Substitutions in a minibinder against a Parvibaculum PAS domain protein

The target was a PAS domain-containing protein from Parvibaculum, possibly one domain of a longer chain. Its site combined a largely hydrophobic helical patch with neighbouring strands and polar loops.

Target sequence: MYQASCGKYVEVSQEQLPDRHPVAVFARYWSAKRHVGSSLPRRSDLKPSEMLSAIPWLLILERCGQAPDWQFRYRLAGTGCTELFGVDYTNRLLGENIDPEAMKIRRQEFFHALNRREPIFSQTPLPIPDREFITAYRGVFPVTTDGSQADQIFCVIAADKAKV

Starting binder: MDVDNLKLKYDSKDGYLYISYELDEELAKESLKAFKEGKPFPGLNDEQSDMLLDIMENKKTEISVKYDEKSGLFKVTFKIPKN

The predicted pose of the binder on its target:
């Protein structure tokens, strides 16, 4: 089951995203919120009222636990994501209801984005049983709550053909 | 009711974003009060409440509460203009 359901995870460039796709729209918003230099957007500067078109596909995760065994907990999950996954992950830990190999890739992707302090974009079939026929673009966007540590992820994920 | 697992629904149509969830009557009444006072909403976690409070501060947001006979709960809905 899981072997047949794991499609290829492919990292893509921002230019490969369709212009009106939720990931592309949010990427431009995220980039506009960087302060002088290459600093991360602060959570307090990311205003939901300025991103209403992307909110239905938005996931917010906070880093929790302790080093080196950091975990990620979903704090907000848009209905577009909930319908895509078939499960509302709000307040759950990353890794529930997905293939273990896909979970490993997601964790590596999240840590890479946080460490690089840059977004990562990808395209992949969903790692969810019975939903592997859906291909989605993903954007993983690092955020800081304190102006220093990259400690949150804004993840936007929607089917390839989704448009805001 | 068990508020730790409230599920928010987001629906975009006709230039509006609708955010809704279901509560028992007592909590739905408290939500109307929180809306009028600009305070955190009962049943939502901090991220969800902060989202709605920011939206209310910056957008002309309407709240409505409607009883749903099928669930026996009250549907709290925020109607938000996207522009």
């Amino acid at each position: 089951m899981y072997q047949a359901s794991c499609g290829k995870y492919v990292e893509v460039s921002q230019e490969q995203l369709p212009d009106r796709h939720p990931v592309a729209v949010f990427a431009r918003y995220w980039s506009a919120k960087r302060h002088v230099g290459s600093s991360l957007p602060r959570r307090s500067d990311l205003k939901p009222s300025e991103m209403l078109s992307a909110i239905p596909w938005l996931l917010i995760l906070e880093r929790c636990g302790q080093a080196p065994d950091w975990q990620f907990r979903y704090r907000l999950a848009g209905t577009g994501c909930t319908e895509l996954f078939g499960v509302d992950y709000t307040n759950r830990l990353l890794g529930e209801n997905i293939d273990p190999e896909a979970m490993k890739i997601r964790r590596q992707e999240f840590f890479h984005a946080l460490n690089r302090r840059e977004p990562i974009f990808s395209q992949t079939p969903l790692p969810i049983p019975d939903r592997e026929f859906i291909t989605a673009y993903r954007g993983v966007f690092p955020v800081t709550t304190d102006g220093s540590q990259a400690d949150q992820i804004f993840c936007v994920i929607a089917a390839d053909k989704a448009k805001v | 009711m068990d508020v730790d697992n409230l599920k928010l629904k987001y629906d975009s149509k006709d230039g509006y974003l609708y955010i809704s969830y279901e509560l028992d009557e007592e909590l739905a009444k408290e939500s109307l009060k929180a809306f009028k006072e600009g305070k955190p909403f009962p049943g939502l976690n901090d991220e969800q409440s902060d989202m709605l409070l920011d939206i209310m501060e910056n957008k002309k947001t309407e709240i409505s509460v409607k009883y749903d006979e099928k669930s026996g709960l009250f549907k709290v809905t925020f109607k938000i203009p996207k522009n």

All structures and outcomes here came from computer prediction, and none was measured. Each variant was built on, and compared with, the best design so far, called the parent sequence.

At the start, the binder's first strand made backbone hydrogen bonds to target T79. Its second helix lay across target P48, S49, L52 and I55, while binder N45 and E47 met target R43, R75 and N91.

1. With S12D and E47H, predicted binding worsened. Binder position 12, in a loop, had no lasting target contact in either form. In the second helix, E47 had formed a salt bridge with target R43, whereas histidine made only a hydrogen bond to it and still lay against target R75. Binder N45 also lost its hydrogen bond to target N91. Removing an acid between two arginines was the likelier cost, though it was not tested alone.

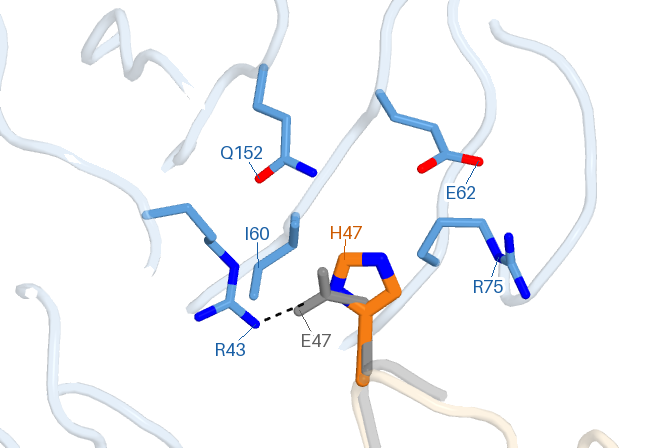
E47H near target R43 and R75, with the old side chain in gray, the new one in orange and target residues in blue. Each close-up shows one of several predicted models, with close polar atoms joined by dashes; a bond that most other predictions lack is treated as absent in the text.

2. When the binder took on K7D and I55A, its predicted engagement was severely impaired. The variant could not be placed reliably on the target. Binder K7, in the first strand, had rested against target D88, so aspartate may have brought like charges together. Binder I55, in the second helix, had covered target P48, S49 and L52, a surface alanine is probably too small to fill.

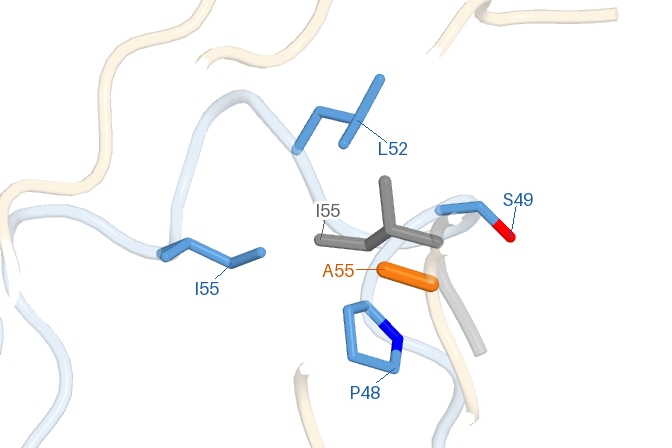
Binder I55A beside target P48, S49, L52 and I55.

3. The M51W and K82A variant lost much of its predicted affinity. No dependable complex emerged. Binder M51 had reached from the second helix in among target P48, I55 and L76, where a rigid indole might not fit. Binder K82, in the terminal loop, had only grazed target L52, which made the tryptophan the stronger suspect.

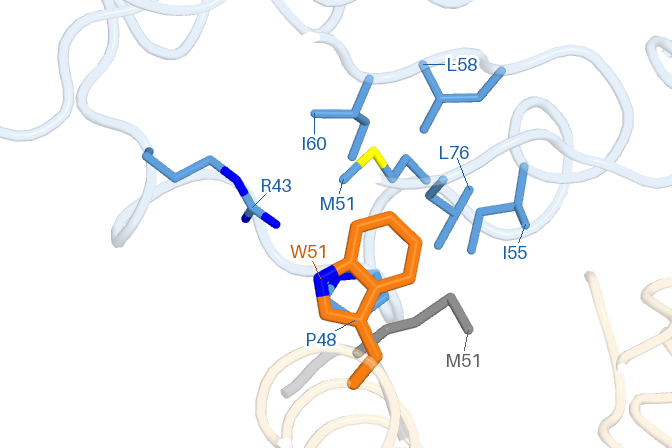
Binder M51W among target P48, I55 and L76.

4. For K59R, predicted binding held about level. In the loop after the binder's second helix, arginine lay against target L52 as lysine had, and added a hydrogen bond to the backbone of target S49. That bond brought no evident gain, and the parent sequence kept K59.

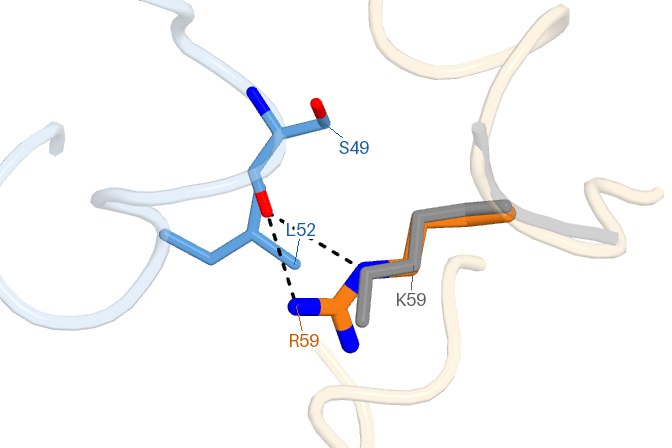
Binder K59R beside target S49 and L52.

5. Once the binder carried Q48F and N58E, both in its second helix, modelled engagement was impaired. Q48 had brushed target R75 and T90, while phenylalanine settled against target L76. Binder position 58 touched target S49 either way. Binder E47 gained a salt bridge with target R75, but binder D54 lost its hydrogen bonds to target S49, and binder N45 its bond to target N91. Those losses seemed to outweigh the new contacts.

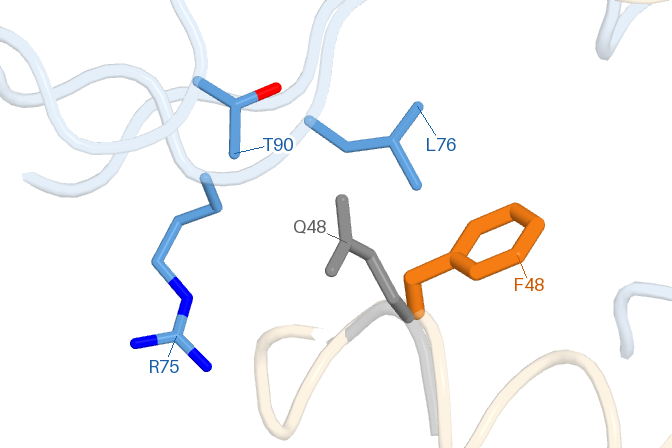
Binder Q48F near target R75, L76 and T90.

6. The L6K and L17Q variant suffered a large drop in predicted affinity. Its position on the target was left uncertain. Binder L6, in the opening loop, had made only glancing contact with target D88, but L17, in the second strand, had sat against target L52. A polar amide could have spoiled that hydrophobic contact, although the lysine could not be cleared of blame.

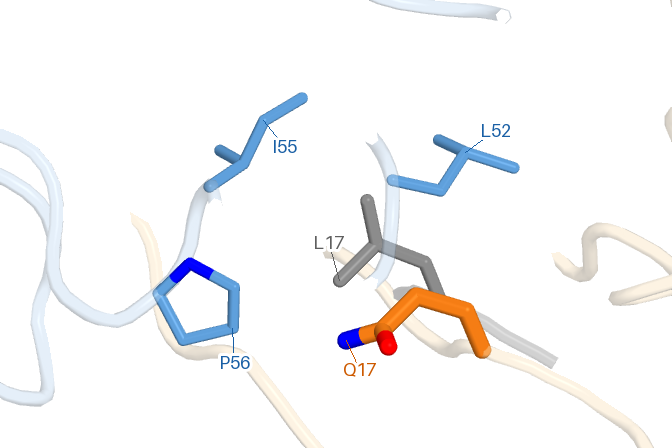
Binder L17Q near target L52, I55 and P56.

7. With G15L and L52I, predicted binding improved. Neither binder position, in the second strand and second helix respectively, touched the target consistently before or after. The first strand shifted its contacts, however: binder K7 met target T79, binder L8 met target I55, and binder Y10 left target I55, P56 and G78 for target L52. An indirect effect through the binder's own fold was plausible. Both substitutions entered the parent sequence.

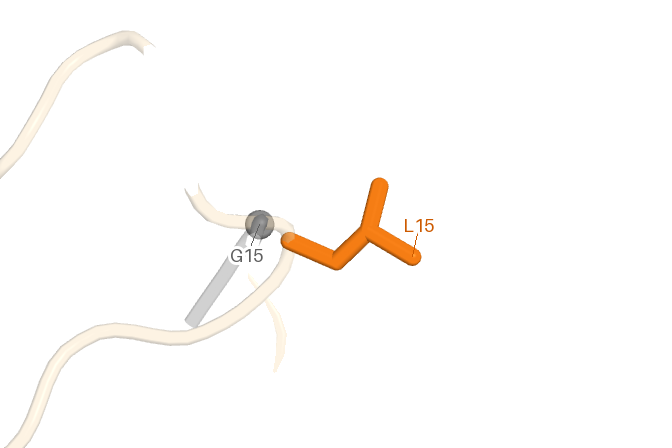
Binder G15L, with the old binder laid onto the new pose and no target residue close enough to be drawn.

8. Adding N5D and N45M was predicted to impair engagement badly. No trustworthy binding arrangement was found. Both binder asparagines sat in loops. N5 had made a backbone hydrogen bond to target D88, which an aspartate might repel. N45 had hydrogen-bonded to target N91 and the backbone of target R75, a job methionine's side chain cannot do. Either substitution could have been responsible.

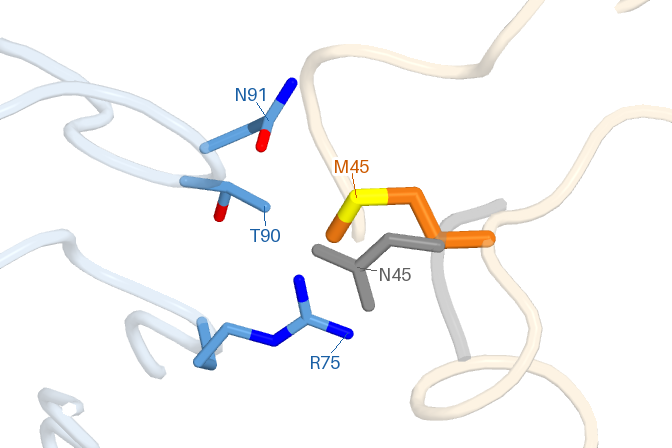
Binder N45M near target R75, T90 and N91.

9. The L8I and D54E variant gained predicted affinity. In the binder's first strand, isoleucine kept the backbone hydrogen bond to target T79 and the contact with target I55, but no longer reached target P56. In the second helix, glutamate kept aspartate's hydrogen bonds to target S49 and its backbone, and extended its contacts from target P48 to K47 and S49. Binder K82 also moved against target L52, while binder K7 eased off target T79. The longer acid may have fitted better, but the credit could not be divided. Both were carried forward.

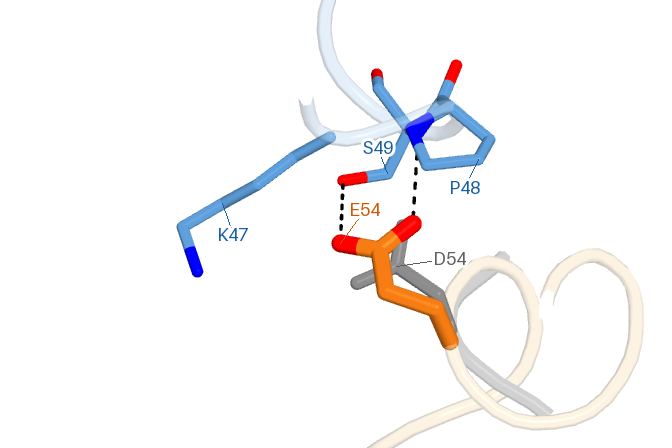
Binder D54E beside target K47, P48 and S49.

10. For I8V and M51L, predicted binding worsened sharply. Binder V8 still touched target I55 and bonded to target T79 through its backbone, and binder L51 still met target P48, I55 and L76. Binder L6 gained a backbone hydrogen bond to target T79 as binder N5 lost its own to target D88. These contacts hardly explained so large a drop. A smaller valine or a branched leucine may simply have filled the space less snugly.

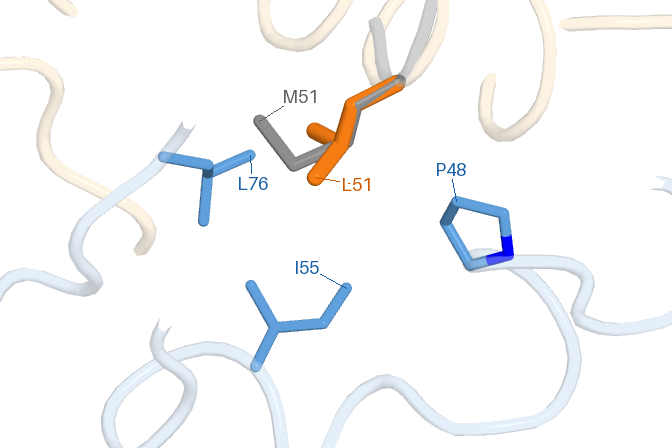
Binder M51L among target P48, I55 and L76.

11. When the binder took on E54Q alone, its computed engagement was heavily impaired. Glutamine retained only the contact with target P48, losing target K47 and the hydrogen bonds to target S49. Binder N5 also let go of target D88. Since the two side chains are nearly the same size, and aspartate had made those S49 bonds too, the carboxylate appeared to be what mattered. It is a strong hydrogen-bond acceptor, and the nearby lysine probably favored its charge.

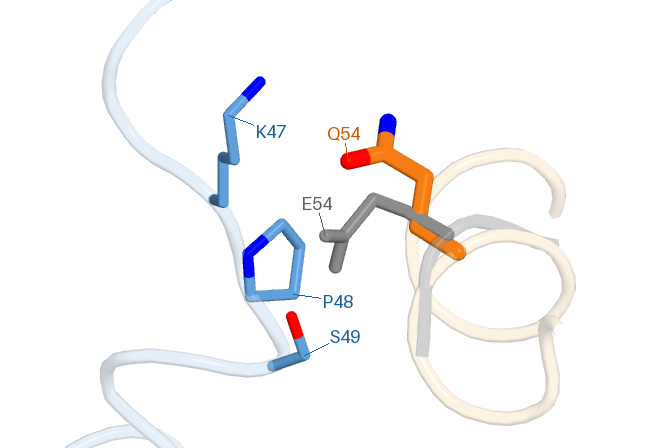
Binder E54Q beside target K47, P48 and S49.

12. The L17I and N45D variant showed a steep fall in predicted affinity. It had no reliably modelled complex. Binder L17 was by then only skimming target L52, whereas binder N45 still bonded to target N91 and the R75 backbone. Aspartate has asparagine's shape but lacks its hydrogen-bond donor, a plausible cause, though branching at position 17 could also have disturbed the binder.

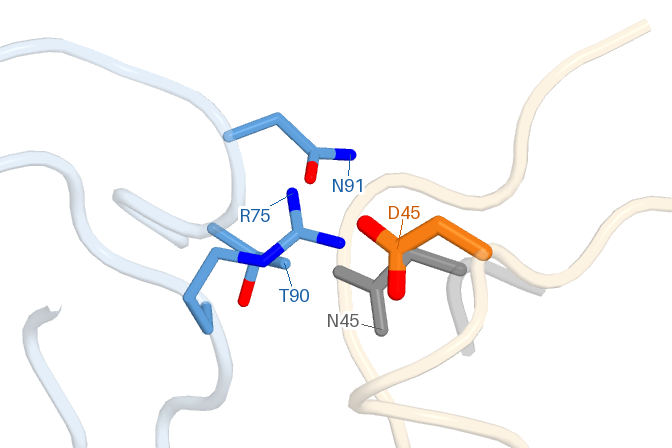
Binder N45D near target R75, T90 and N91, with the variant laid onto the earlier design's pose.

13. With K7D and N45E, predicted binding became far worse. The placement of the binder was again in doubt. Binder K7 had been only lightly touching target T79, so there was little direct contact to lose. Replacing the amide of binder N45 threatened its bonds to target R75 and N91, but K7D had also been part of the second variant, and this pair could not separate the two.

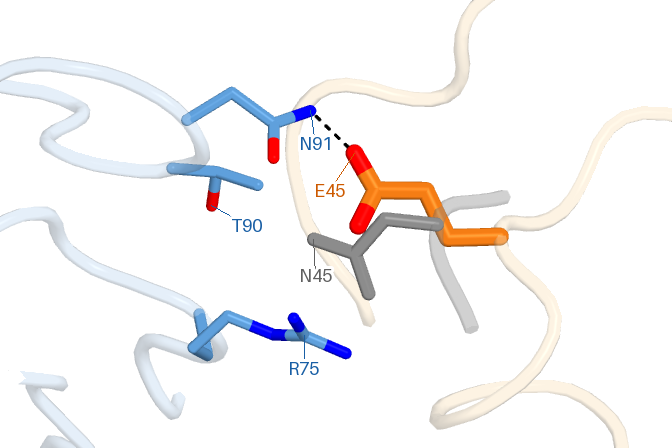
Binder N45E near target R75, T90 and N91.

14. Giving the binder Y10W and M51I impaired its modelled engagement. In the first strand, tryptophan kept tyrosine's contacts with target L52 and S53 and also reached target V164. Binder I51 touched target P48 and L76 but fell short of target I55. Binder E47, E54 and K82 also lost side-chain packing against target L76, S49 and L52, respectively. Methionine's reach may have been missed, although the tryptophan could have contributed.

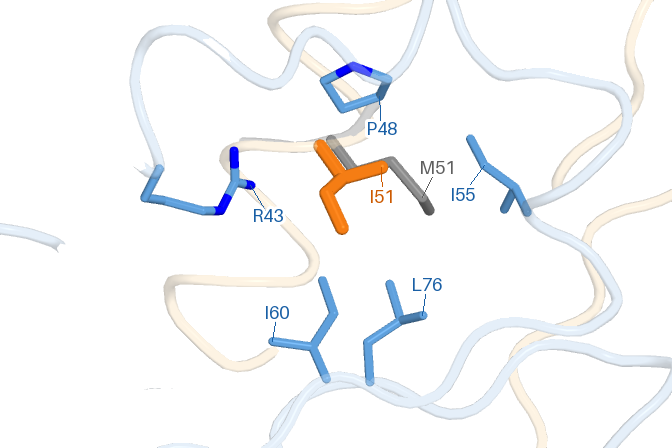
Binder M51I among target P48, I55 and L76.

15. The K82E variant gained predicted affinity. In the binder's terminal loop, lysine had lain against target L52, while glutamate only brushed target L52 and S53. Elsewhere, binder D2 gained a hydrogen bond to target N91, binder I8 reached target P56 and binder K9 met target T79, while binder N5 lost its bond to target D88. The local contacts did not explain the gain, which may have come from altered charge or a small shift in seating. K82E joined the parent sequence.

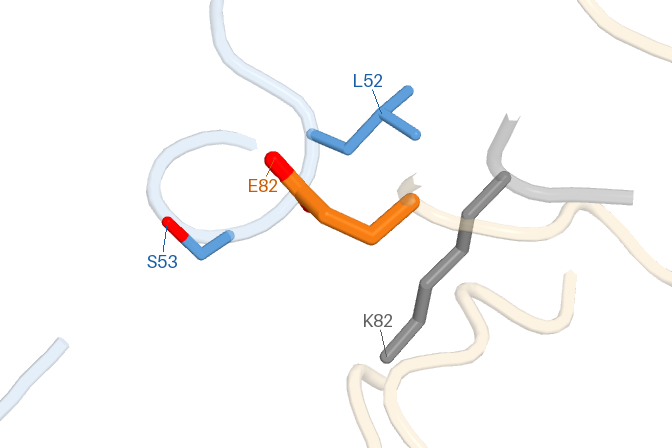
Binder K82E near target L52 and S53.

16. For N45E on its own, predicted binding worsened greatly. Glutamate lost asparagine's hydrogen bonds to target N91 and the R75 backbone, and merely grazed N91. Binder D2, K9 and E47 lost their contacts with target N91, T79 and I60, respectively, and a new salt bridge from binder E47 to target R75 did not compensate. Together with the methionine and aspartate variants, this suggested a need for a short, neutral amide able to both donate and accept hydrogen bonds.

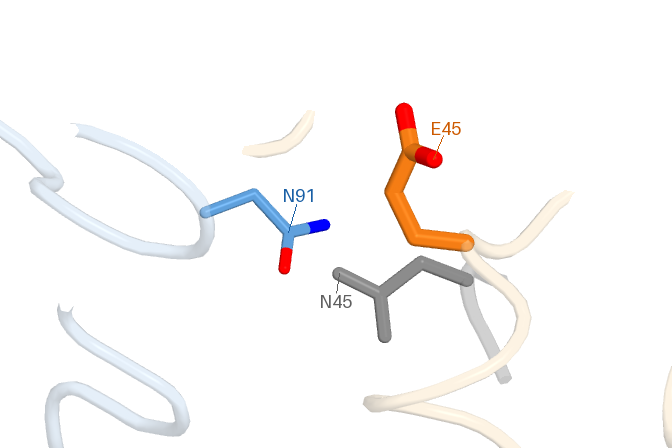
Binder N45E near target N91, with the old binder laid onto the new pose.

The best design was the fifteenth variant, carrying L8I, G15L, L52I, D54E and K82E. It was predicted to bind far better than the starting binder, and its interface was modelled with confidence.

Final binder: MDVDNLKIKYDSKDLYLYISYELDEELAKESLKAFKEGKPFPGLNDEQSDMILEIMENKKTEISVKYDEKSGLFKVTFKIPEN

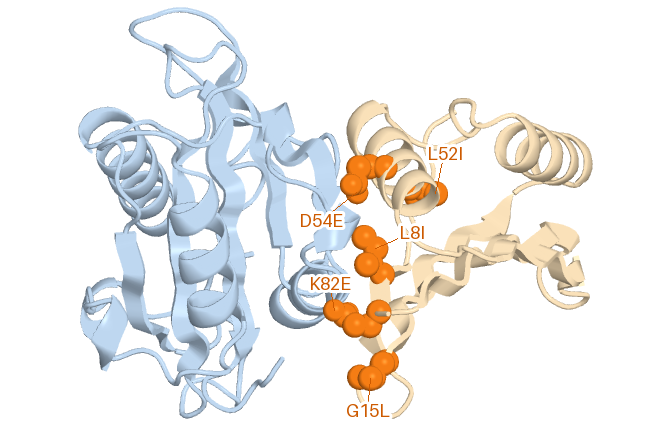
The whole final complex, with the target in pale blue, the binder in pale orange and the side chains that differ from the start as orange spheres.

The predictions most clearly favored two polar features in the binder: asparagine at 45, bonding to target N91 and the R75 backbone, and an acid at 54, bonding to target S49 beside K47. Single substitutions supported both, so glutamate at 45 and glutamine at 54 were the clearest things to avoid. Binder position 82 did better as glutamate than lysine, and 59 accepted lysine or arginine.

On the weaker evidence of paired substitutions, the predictions favored binder E47 against target R43 and a flexible M51 among target P48, I55 and L76. They also favored binder I8, Y10, L17 and I55 covering the patch around target L52, I55 and P56, with the backbone of I8 bonded to target T79. Variants that shrank these hydrophobic side chains, made them polar, replaced M51 or put acids at binder positions 5 or 7 all fared worse, and added contacts did not make up for losing the hydrogen bonds at 45 and 54.